# Mutating a minibinder against a halobacterial ArsR family regulator

A tryptophan, its broad indole ring set beside a leucine on a helix, is the landmark of our binding site. The target is an ArsR family transcriptional regulator from Halobacteria, and the binder is an 89-residue minibinder. All structures and outcomes here are computed predictions, and none has been confirmed by experiment.

Target sequence: MRKSASWMVLWDDRLLEIARREGHISPKTAEDSGYVHITNAQISRRLSKLADHGLLRRLPNGVYTITAEGEKYLDGELNAEELHDESENGDKAQA

Starting binder: SSPKERELLKLAFETFDDLANAGKIAEEGRDIMKLEFYNGASDPWRYRQLRNLMEDLRDDVPETDPIYKKIDEVIALIDELIKEDEENQ

Here is the predicted structure of the unmutated complex.
């Protein structure tokens, strides 16, 4: 159904689902949901990685919203393995 | 399941129990991660996702903690499975 990527972990789907359902997500709201059972620090790292791959968009104060790509992923309409890690774009830009 | 897959599941489950007993993960998180490993250990596509899960856990454990070494051992078993799968491609 969903087409996950090798860089993803089981919690990523739950984080994206919260972001879609609530309209936003932060490490605190994910932790408080009772749906994501890892530390606040681990949630923060996962949210950042989801944003680096374009499934979430960063807002101020550690808040994120879901992107169109994130919505398509949850609907099984996007292959997450094809997403590019934007944090690595700097290496290519130096050419 | 292969002997290496069974070894992986045994060590991963012990590691998740150790983490929960040390208060580093919630019991619900322990049970969810056990299920993820149980369902994923026979699926080569999922090996890297299982590895990433373990790396995330290791990032929050001091190198001096005995659990750190157990996490490394789980990762090593996953890496062996990845290598075997790539050799069969």
């Amino acid at each position: 159904m969903r087409k996950s990527a090798s860089w993803m972990v089981l919690w990523d789907d739950r984080l994206l689902e919260i972001a879609r359902r609530e309209g936003h997500i932060s490490p605190k709201t994910a932790e408080d949901s009772g749906y994501v059972h890892i530390t606040n620090a681990q949630i923060s790292r996962r949210l950042s990685k989801l944003a680096d791959h374009g499934l979430l968009r960063r807002l101020p104060n550690g808040v994120y919203t879901i992107t169109a790509e994130g919505e398509k992923y949850l609907d099984g309409e996007l292959n997450a393995e094809e997403l590019h890690d934007e944090s690595e774009n700097g290496d290519k830009a130096q050419a | 399941s292969s002997p290496k897959e069974r070894e992986l599941l045994k060590l991963a489950f012990e590691t998740f129990d150790d983490l929960a007993n040390a208060g580093k993960i919630a019991e619900e998180g322990r049970d969810i991660m056990k299920l993820e490993f149980y369902n994923g250990a026979s699926d080569p596509w999922r090996y890297r996702q299982l590895r990433n899960l373990m790396e995330d856990l290791r990032d929050d454990v001091p190198e001096t903690d005995p659990i750190y070494k157990k996490i490394d051992e789980v990762i090593a078993l996953i890496d062996e499975l990845i290598k075997e799968d790539e050799e069969n491609q």

The landmark is target Trp11. In the starting model, binder helix 2 lies against it and the target's Leu10 and His37. Binder helix 3 follows the target loop from Ser4 to Val9 and continues to the helix bearing Gln42, Arg45 and Arg46. Each round makes one mutation in the running best, which at first is the starting binder.

## Round 1: glycine 29 to leucine

In the Leu29 variant, predicted recognition of the target is far poorer than in the running best. Binder Gly29, on helix 2, only grazes target Trp11 and His37, and with leucine the complex cannot be modelled with confidence. Glycine has no side chain, so it probably permits a close approach that leucine obstructs.

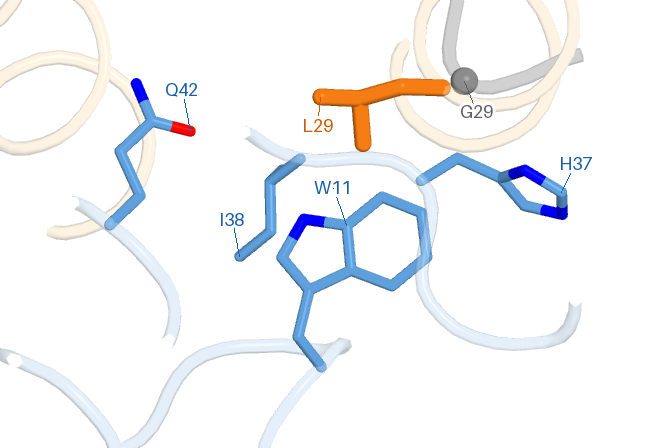
Glycine 29 to leucine, laid onto the earlier design's pose, with the old residue gray, the new one orange, and target Trp11, His37, Ile38 and Gln42 blue. Each close-up shows one of several predicted models, with close polar atoms joined by dashes; the discussion ignores those that don't recur across predictions.

## Round 2: methionine 33 to tryptophan

This variant's predicted affinity is much lower than that of the running best. Binder Met33, a turn further along helix 2, brushes target Leu10 and Trp11. Tryptophan leaves the binder without a reliable placement, perhaps because a rigid ring cannot fit where a flexible chain does.

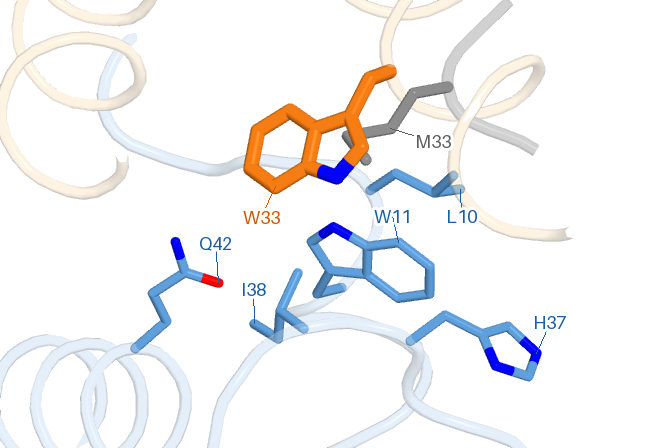
Methionine 33 to tryptophan, with target Leu10, Trp11, His37, Ile38 and Gln42.

## Round 3: aspartate 59 to phenylalanine

Were the binder to take on Phe59, the expected result would be improved binding. Asp59, on binder helix 3, hardly reaches target Arg45 despite their opposite charges, whereas phenylalanine rests against it. Aromatic rings pair well with arginine's flat, charged end and its aliphatic stem, which may explain the gain. Phe59 is carried forward.

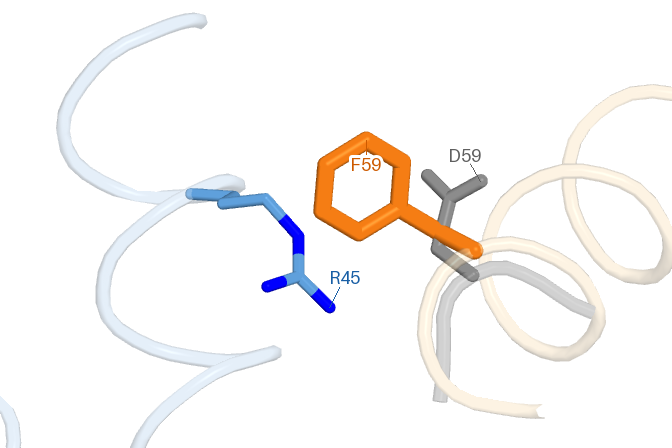
Aspartate 59 to phenylalanine, with target Arg45.

## Round 4: glutamate 28 to glutamine

With Gln28, modelled recognition falls far below that of the running best. Either residue on helix 2 lies against target His37. Elsewhere, binder Trp45 gains contact with target Ser4, but binder Ile32 and Leu53 lose target Leu10, and binder Gln49 loses target Ser6. The negative charge near the histidine may help seat the whole binder.

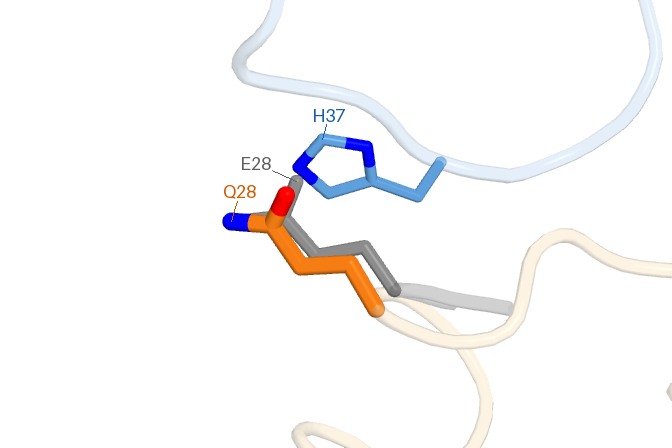
Glutamate 28 to glutamine, with target His37.

## Round 5: aspartate 60 to threonine

Against the running best, computed affinity is lower. Asp60, on binder helix 3, hydrogen bonds to target Gln42 and forms a salt bridge with Arg45. Threonine keeps the hydrogen bond and nestles against target Ala41 and Gln42, but a neutral side chain cannot form the bridge. The added packing apparently fails to repay that loss.

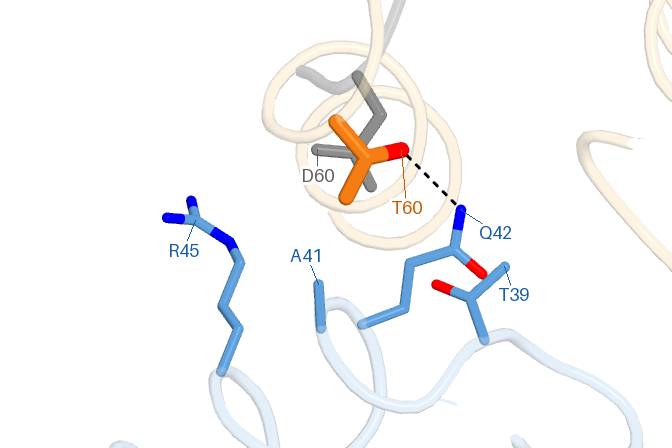
Aspartate 60 to threonine, with target Thr39, Ala41, Gln42 and Arg45.

## Round 6: leucine 53 to methionine

Taking on Met53 would bring a large predicted loss of binding. Leu53, on binder helix 3, sits against target Val9 and Leu10, and so does methionine. The contacts therefore do not explain the result, although this hydrophobic patch may prefer leucine's compact, branched shape.

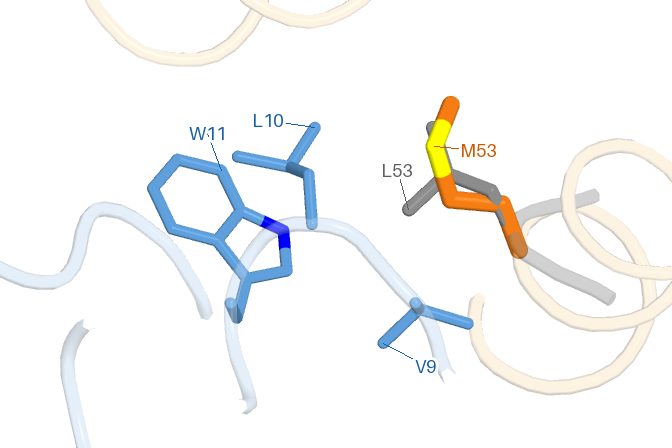
Leucine 53 to methionine, with target Val9, Leu10 and Trp11.

## Round 7: leucine 53 to phenylalanine

In the Phe53 variant, recognition is predicted to be far poorer than in the running best. Leucine's fit against target Val9 and Leu10 gives way to a complex with no dependable arrangement. Together with methionine, this suggests that a side chain here needs a particular shape as well as hydrophobicity.

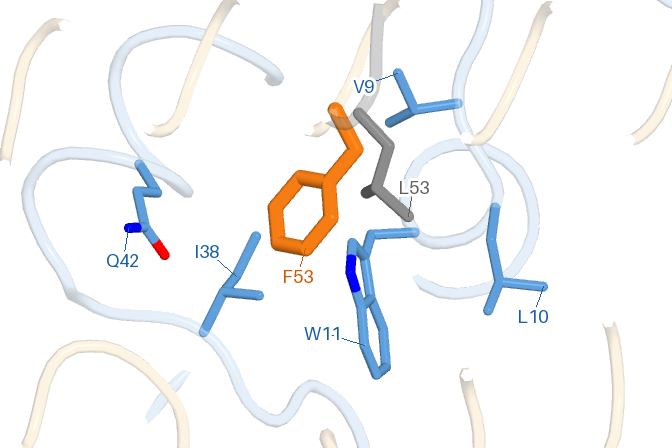
Leucine 53 to phenylalanine, with target Val9, Leu10, Trp11, Ile38 and Gln42.

## Round 8: isoleucine 32 to valine

Predicted affinity is similar to that of the running best. Ile32, on binder helix 2, meets target Leu10, Trp11 and Arg14. Valine, one carbon shorter but also branched, keeps Leu10 and Trp11 and gives up Arg14, so that contact seems to matter little. Ile32 stays.

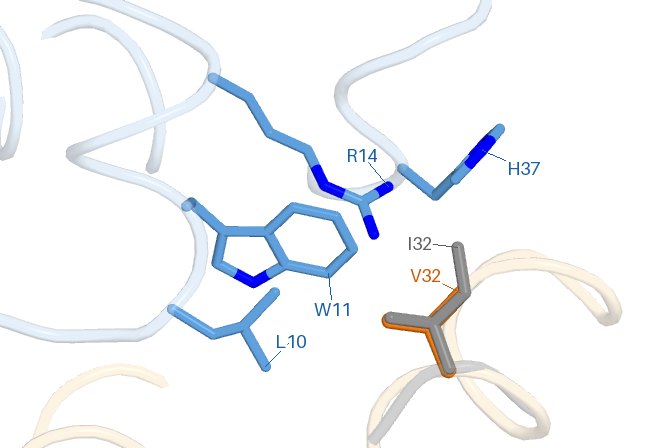
Isoleucine 32 to valine, with target Leu10, Trp11, Arg14 and His37.

## Round 9: glycine 29 to glutamine

Were the binder to adopt Gln29, a large loss of binding would be expected. Glycine's light touch on target Trp11 and His37 is replaced by an uncertain docking. Polar, flexible glutamine fares like hydrophobic leucine, which points to size as the likely problem.

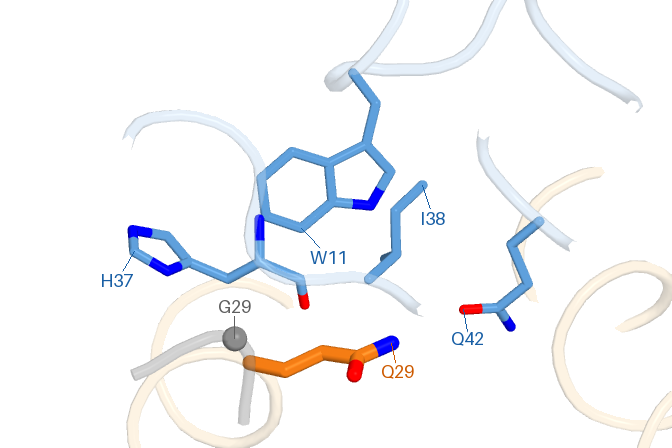
Glycine 29 to glutamine, with target Trp11, His37, Ile38 and Gln42.

## Round 10: glycine 29 to tyrosine

With Tyr29, computed recognition is much poorer than in the running best. Tyrosine could in principle stack with target Trp11 or His37, the rings that glycine skims, but no trustworthy complex emerges. There is probably no room for another ring.

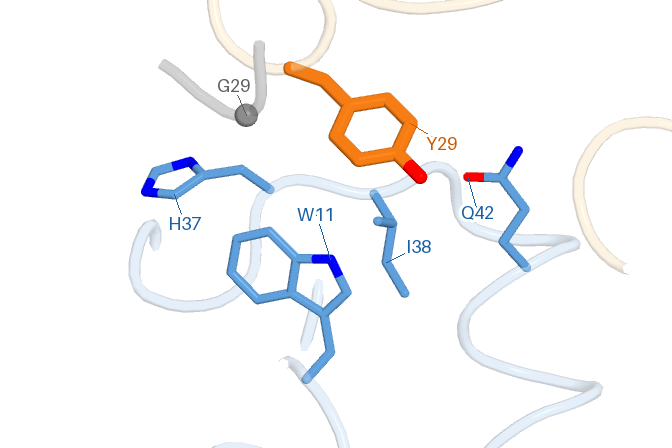
Glycine 29 to tyrosine, with target Trp11, His37, Ile38 and Gln42.

## Round 11: lysine 24 to arginine

Relative to the running best, modelled affinity is far lower. Lys24, in a binder loop, has no lasting contact with the target, and arginine just reaches target Thr39. Meanwhile target Leu10 gains binder Met33 but loses Ile32 and Leu53. The charge is unchanged, so the cost may lie in this shifted packing, which recalls round 4.

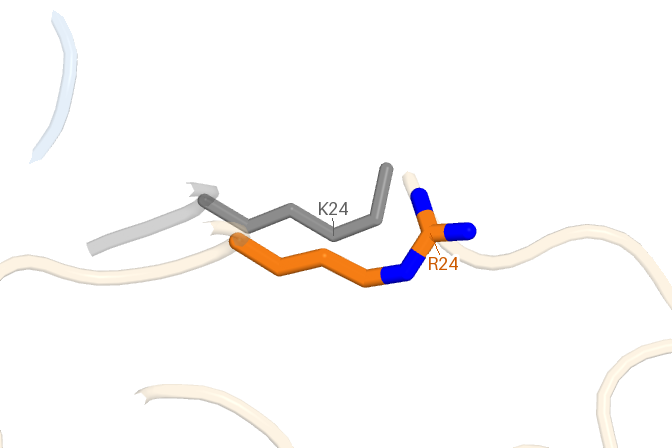
Lysine 24 to arginine, with no target residue near enough to be drawn.

## Round 12: alanine 26 to proline

Giving the binder Pro26 would improve its predicted binding. Ala26, in the loop before helix 2, makes no consistent contact, while proline settles against target His37 and Ile38. Its ring adds nonpolar surface and restricts the backbone, and either effect could help. Pro26 joins Phe59 in the running best.

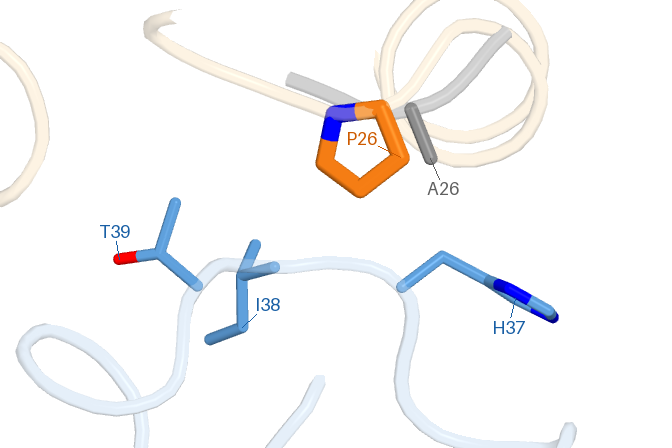
Alanine 26 to proline, with target His37, Ile38 and Thr39.

## Round 13: glycine 29 to tryptophan

In the Trp29 variant, expected recognition is far poorer than in the running best. The largest side chain replaces glycine at the edge of target Trp11 and His37, and the binder finds no convincing position. As with leucine, glutamine and tyrosine, crowding is the simplest inference.

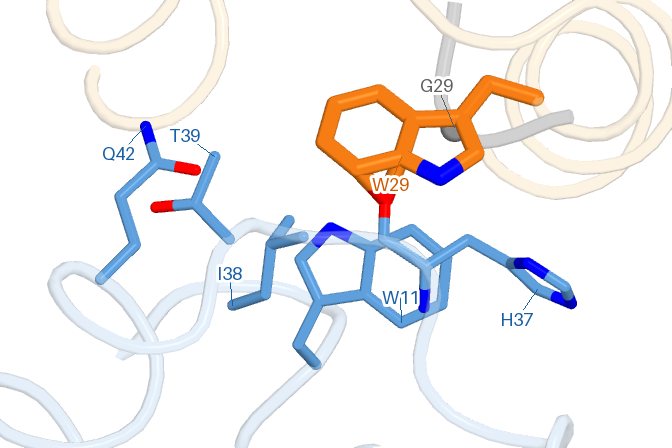
Glycine 29 to tryptophan, with target Trp11, His37, Ile38, Thr39 and Gln42.

## Round 14: asparagine 52 to aspartate

Computed affinity is much lower than for the running best. Asn52, on binder helix 3, hydrogen bonds to the backbone of target Ser6 and Trp7 and leans on Trp7. Aspartate makes only glancing contact with target Ser6, Trp7, Val9 and Lys49. Asparagine's amide can donate hydrogen bonds to backbone carbonyls, whereas a carboxylate cannot, which probably explains why such similar shapes behave so differently.

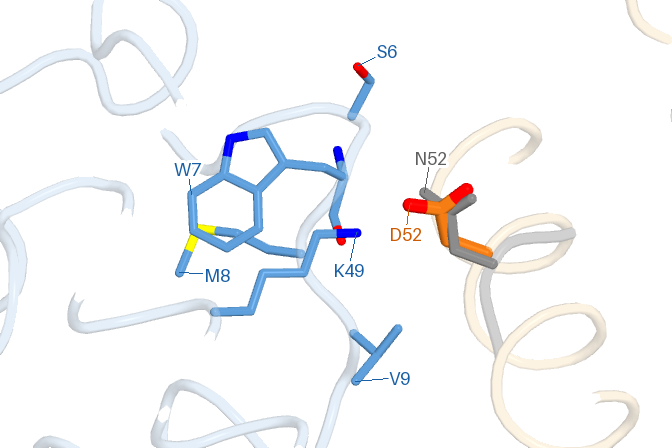
Asparagine 52 to aspartate, with target Ser6, Trp7, Met8, Val9 and Lys49.

## Round 15: glutamate 36 to arginine

Were the binder to carry Arg36, the predicted result would be better binding. Both residues, on helix 2, rest against target Leu10. Elsewhere, the binder's loop residue Trp45 gains a hydrogen bond to the backbone of target Ser4 and contact with Ala5 and Ser6. Binder Ile32 loses target Leu10, and binder Gln49 loses target Ser6. The benefit may come from this reseating, since the local contact does not explain it. Arg36 is carried forward.

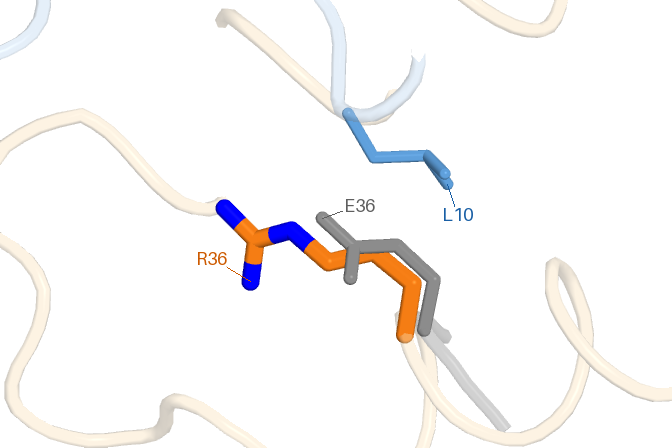
Glutamate 36 to arginine, with target Leu10.

## Round 16: glutamate 27 to alanine

With Ala27, modelled recognition about equals that of the running best. Neither residue, at the start of binder helix 2, holds a contact with the target, which presumably makes the charge dispensable. Glu27 stays.

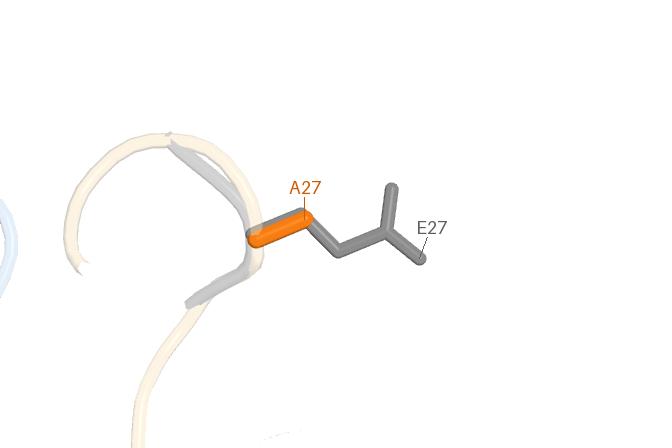
Glutamate 27 to alanine, with no target residue close enough to appear.

## Round 17: arginine 48 to histidine

Expected affinity is similar to that of the running best. Arg48, on binder helix 3, lies against target Ser6, and histidine does the same. This contact seems to need neither arginine's length nor its full charge. Arg48 is retained.

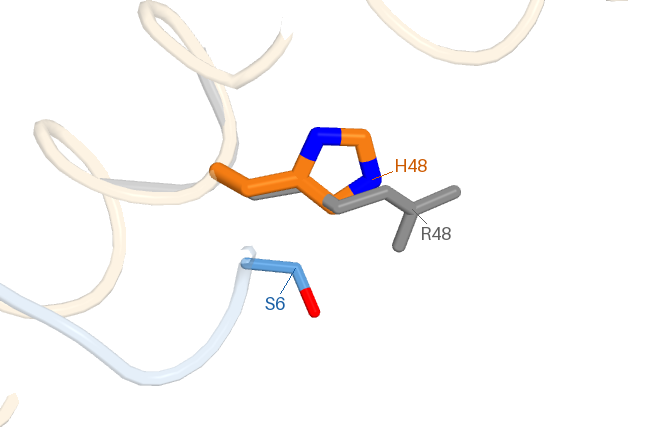
Arginine 48 to histidine, with target Ser6.

## Round 18: methionine 33 to tyrosine

Adopting Tyr33 would cause a large loss of predicted binding. In the running best, binder Met33 sits against target Trp11. Tyrosine contacts Leu10 as well and hydrogen bonds to Trp11. Binder Ile32 and Asn52 gain packing with target Leu10 and Val9 respectively, and the backbone of binder Asp56 bonds to target Gln42. However, binder Pro26 parts from target Ile38, and Asn52 loses its packing against target Trp7.

The contacts alone do not account for so large a drop. As with tryptophan here, a bulky ring may disturb the fit, even while creating new contacts.

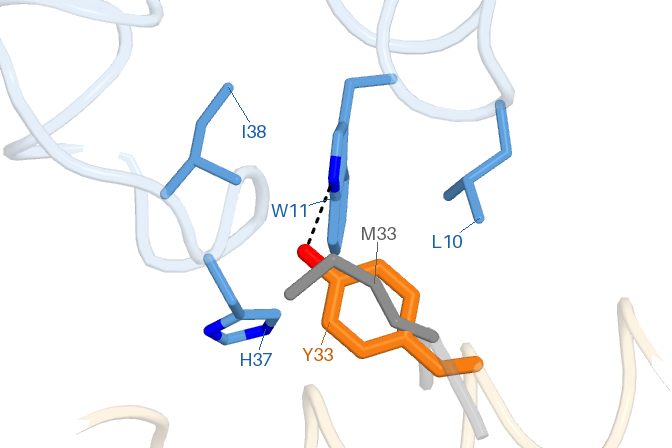
Methionine 33 to tyrosine, with target Leu10, Trp11, His37 and Ile38.

## The final design

The overall best combines aspartate 59 to phenylalanine, alanine 26 to proline and glutamate 36 to arginine. Its interface is confidently modelled, and its predicted binding is far better than that of the starting binder.

Final binder: SSPKERELLKLAFETFDDLANAGKIPEEGRDIMKLRFYNGASDPWRYRQLRNLMEDLRFDVPETDPIYKKIDEVIALIDELIKEDEENQ

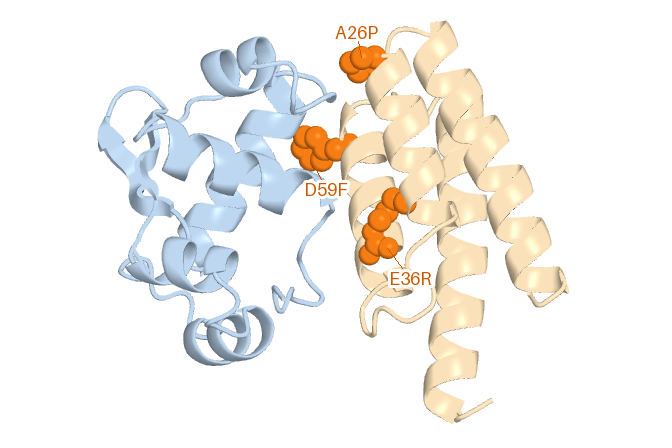
The whole final complex, with the target pale blue, the binder pale orange, and the mutated side chains Pro26, Arg36 and Phe59 as orange spheres.

## What this target wants from a binder

Around target Leu10, Trp11 and His37, the predictions favor a closely fitted helix 2. That means glycine at binder position 29, slender methionine at 33, charged glutamate at 28, isoleucine or valine at 32, and arginine over glutamate at 36. Just before the helix, proline at 26 covers target His37 and Ile38.

Along binder helix 3, they favor asparagine's amide at 52 for the target backbone from Ser6 to Met8, and leucine at 53 against target Val9. Target Arg45 is best met by an aromatic ring at 59 and a carboxylate at 60. Binder Trp45 and Gln49 also hydrogen bond to the target's N-terminal loop, and binder Asp56 pairs with target Arg46, although no mutation tests these three. Binder positions 27 and 48 tolerate the replacements tried.

The predictions argue against bulk at binder position 29, aromatic rings at 33 or 53, a carboxylate at 52, and removing the charge at 28 or 60. Even conservative swaps call for care, since methionine at 53 and arginine at 24 both sharply reduce predicted binding.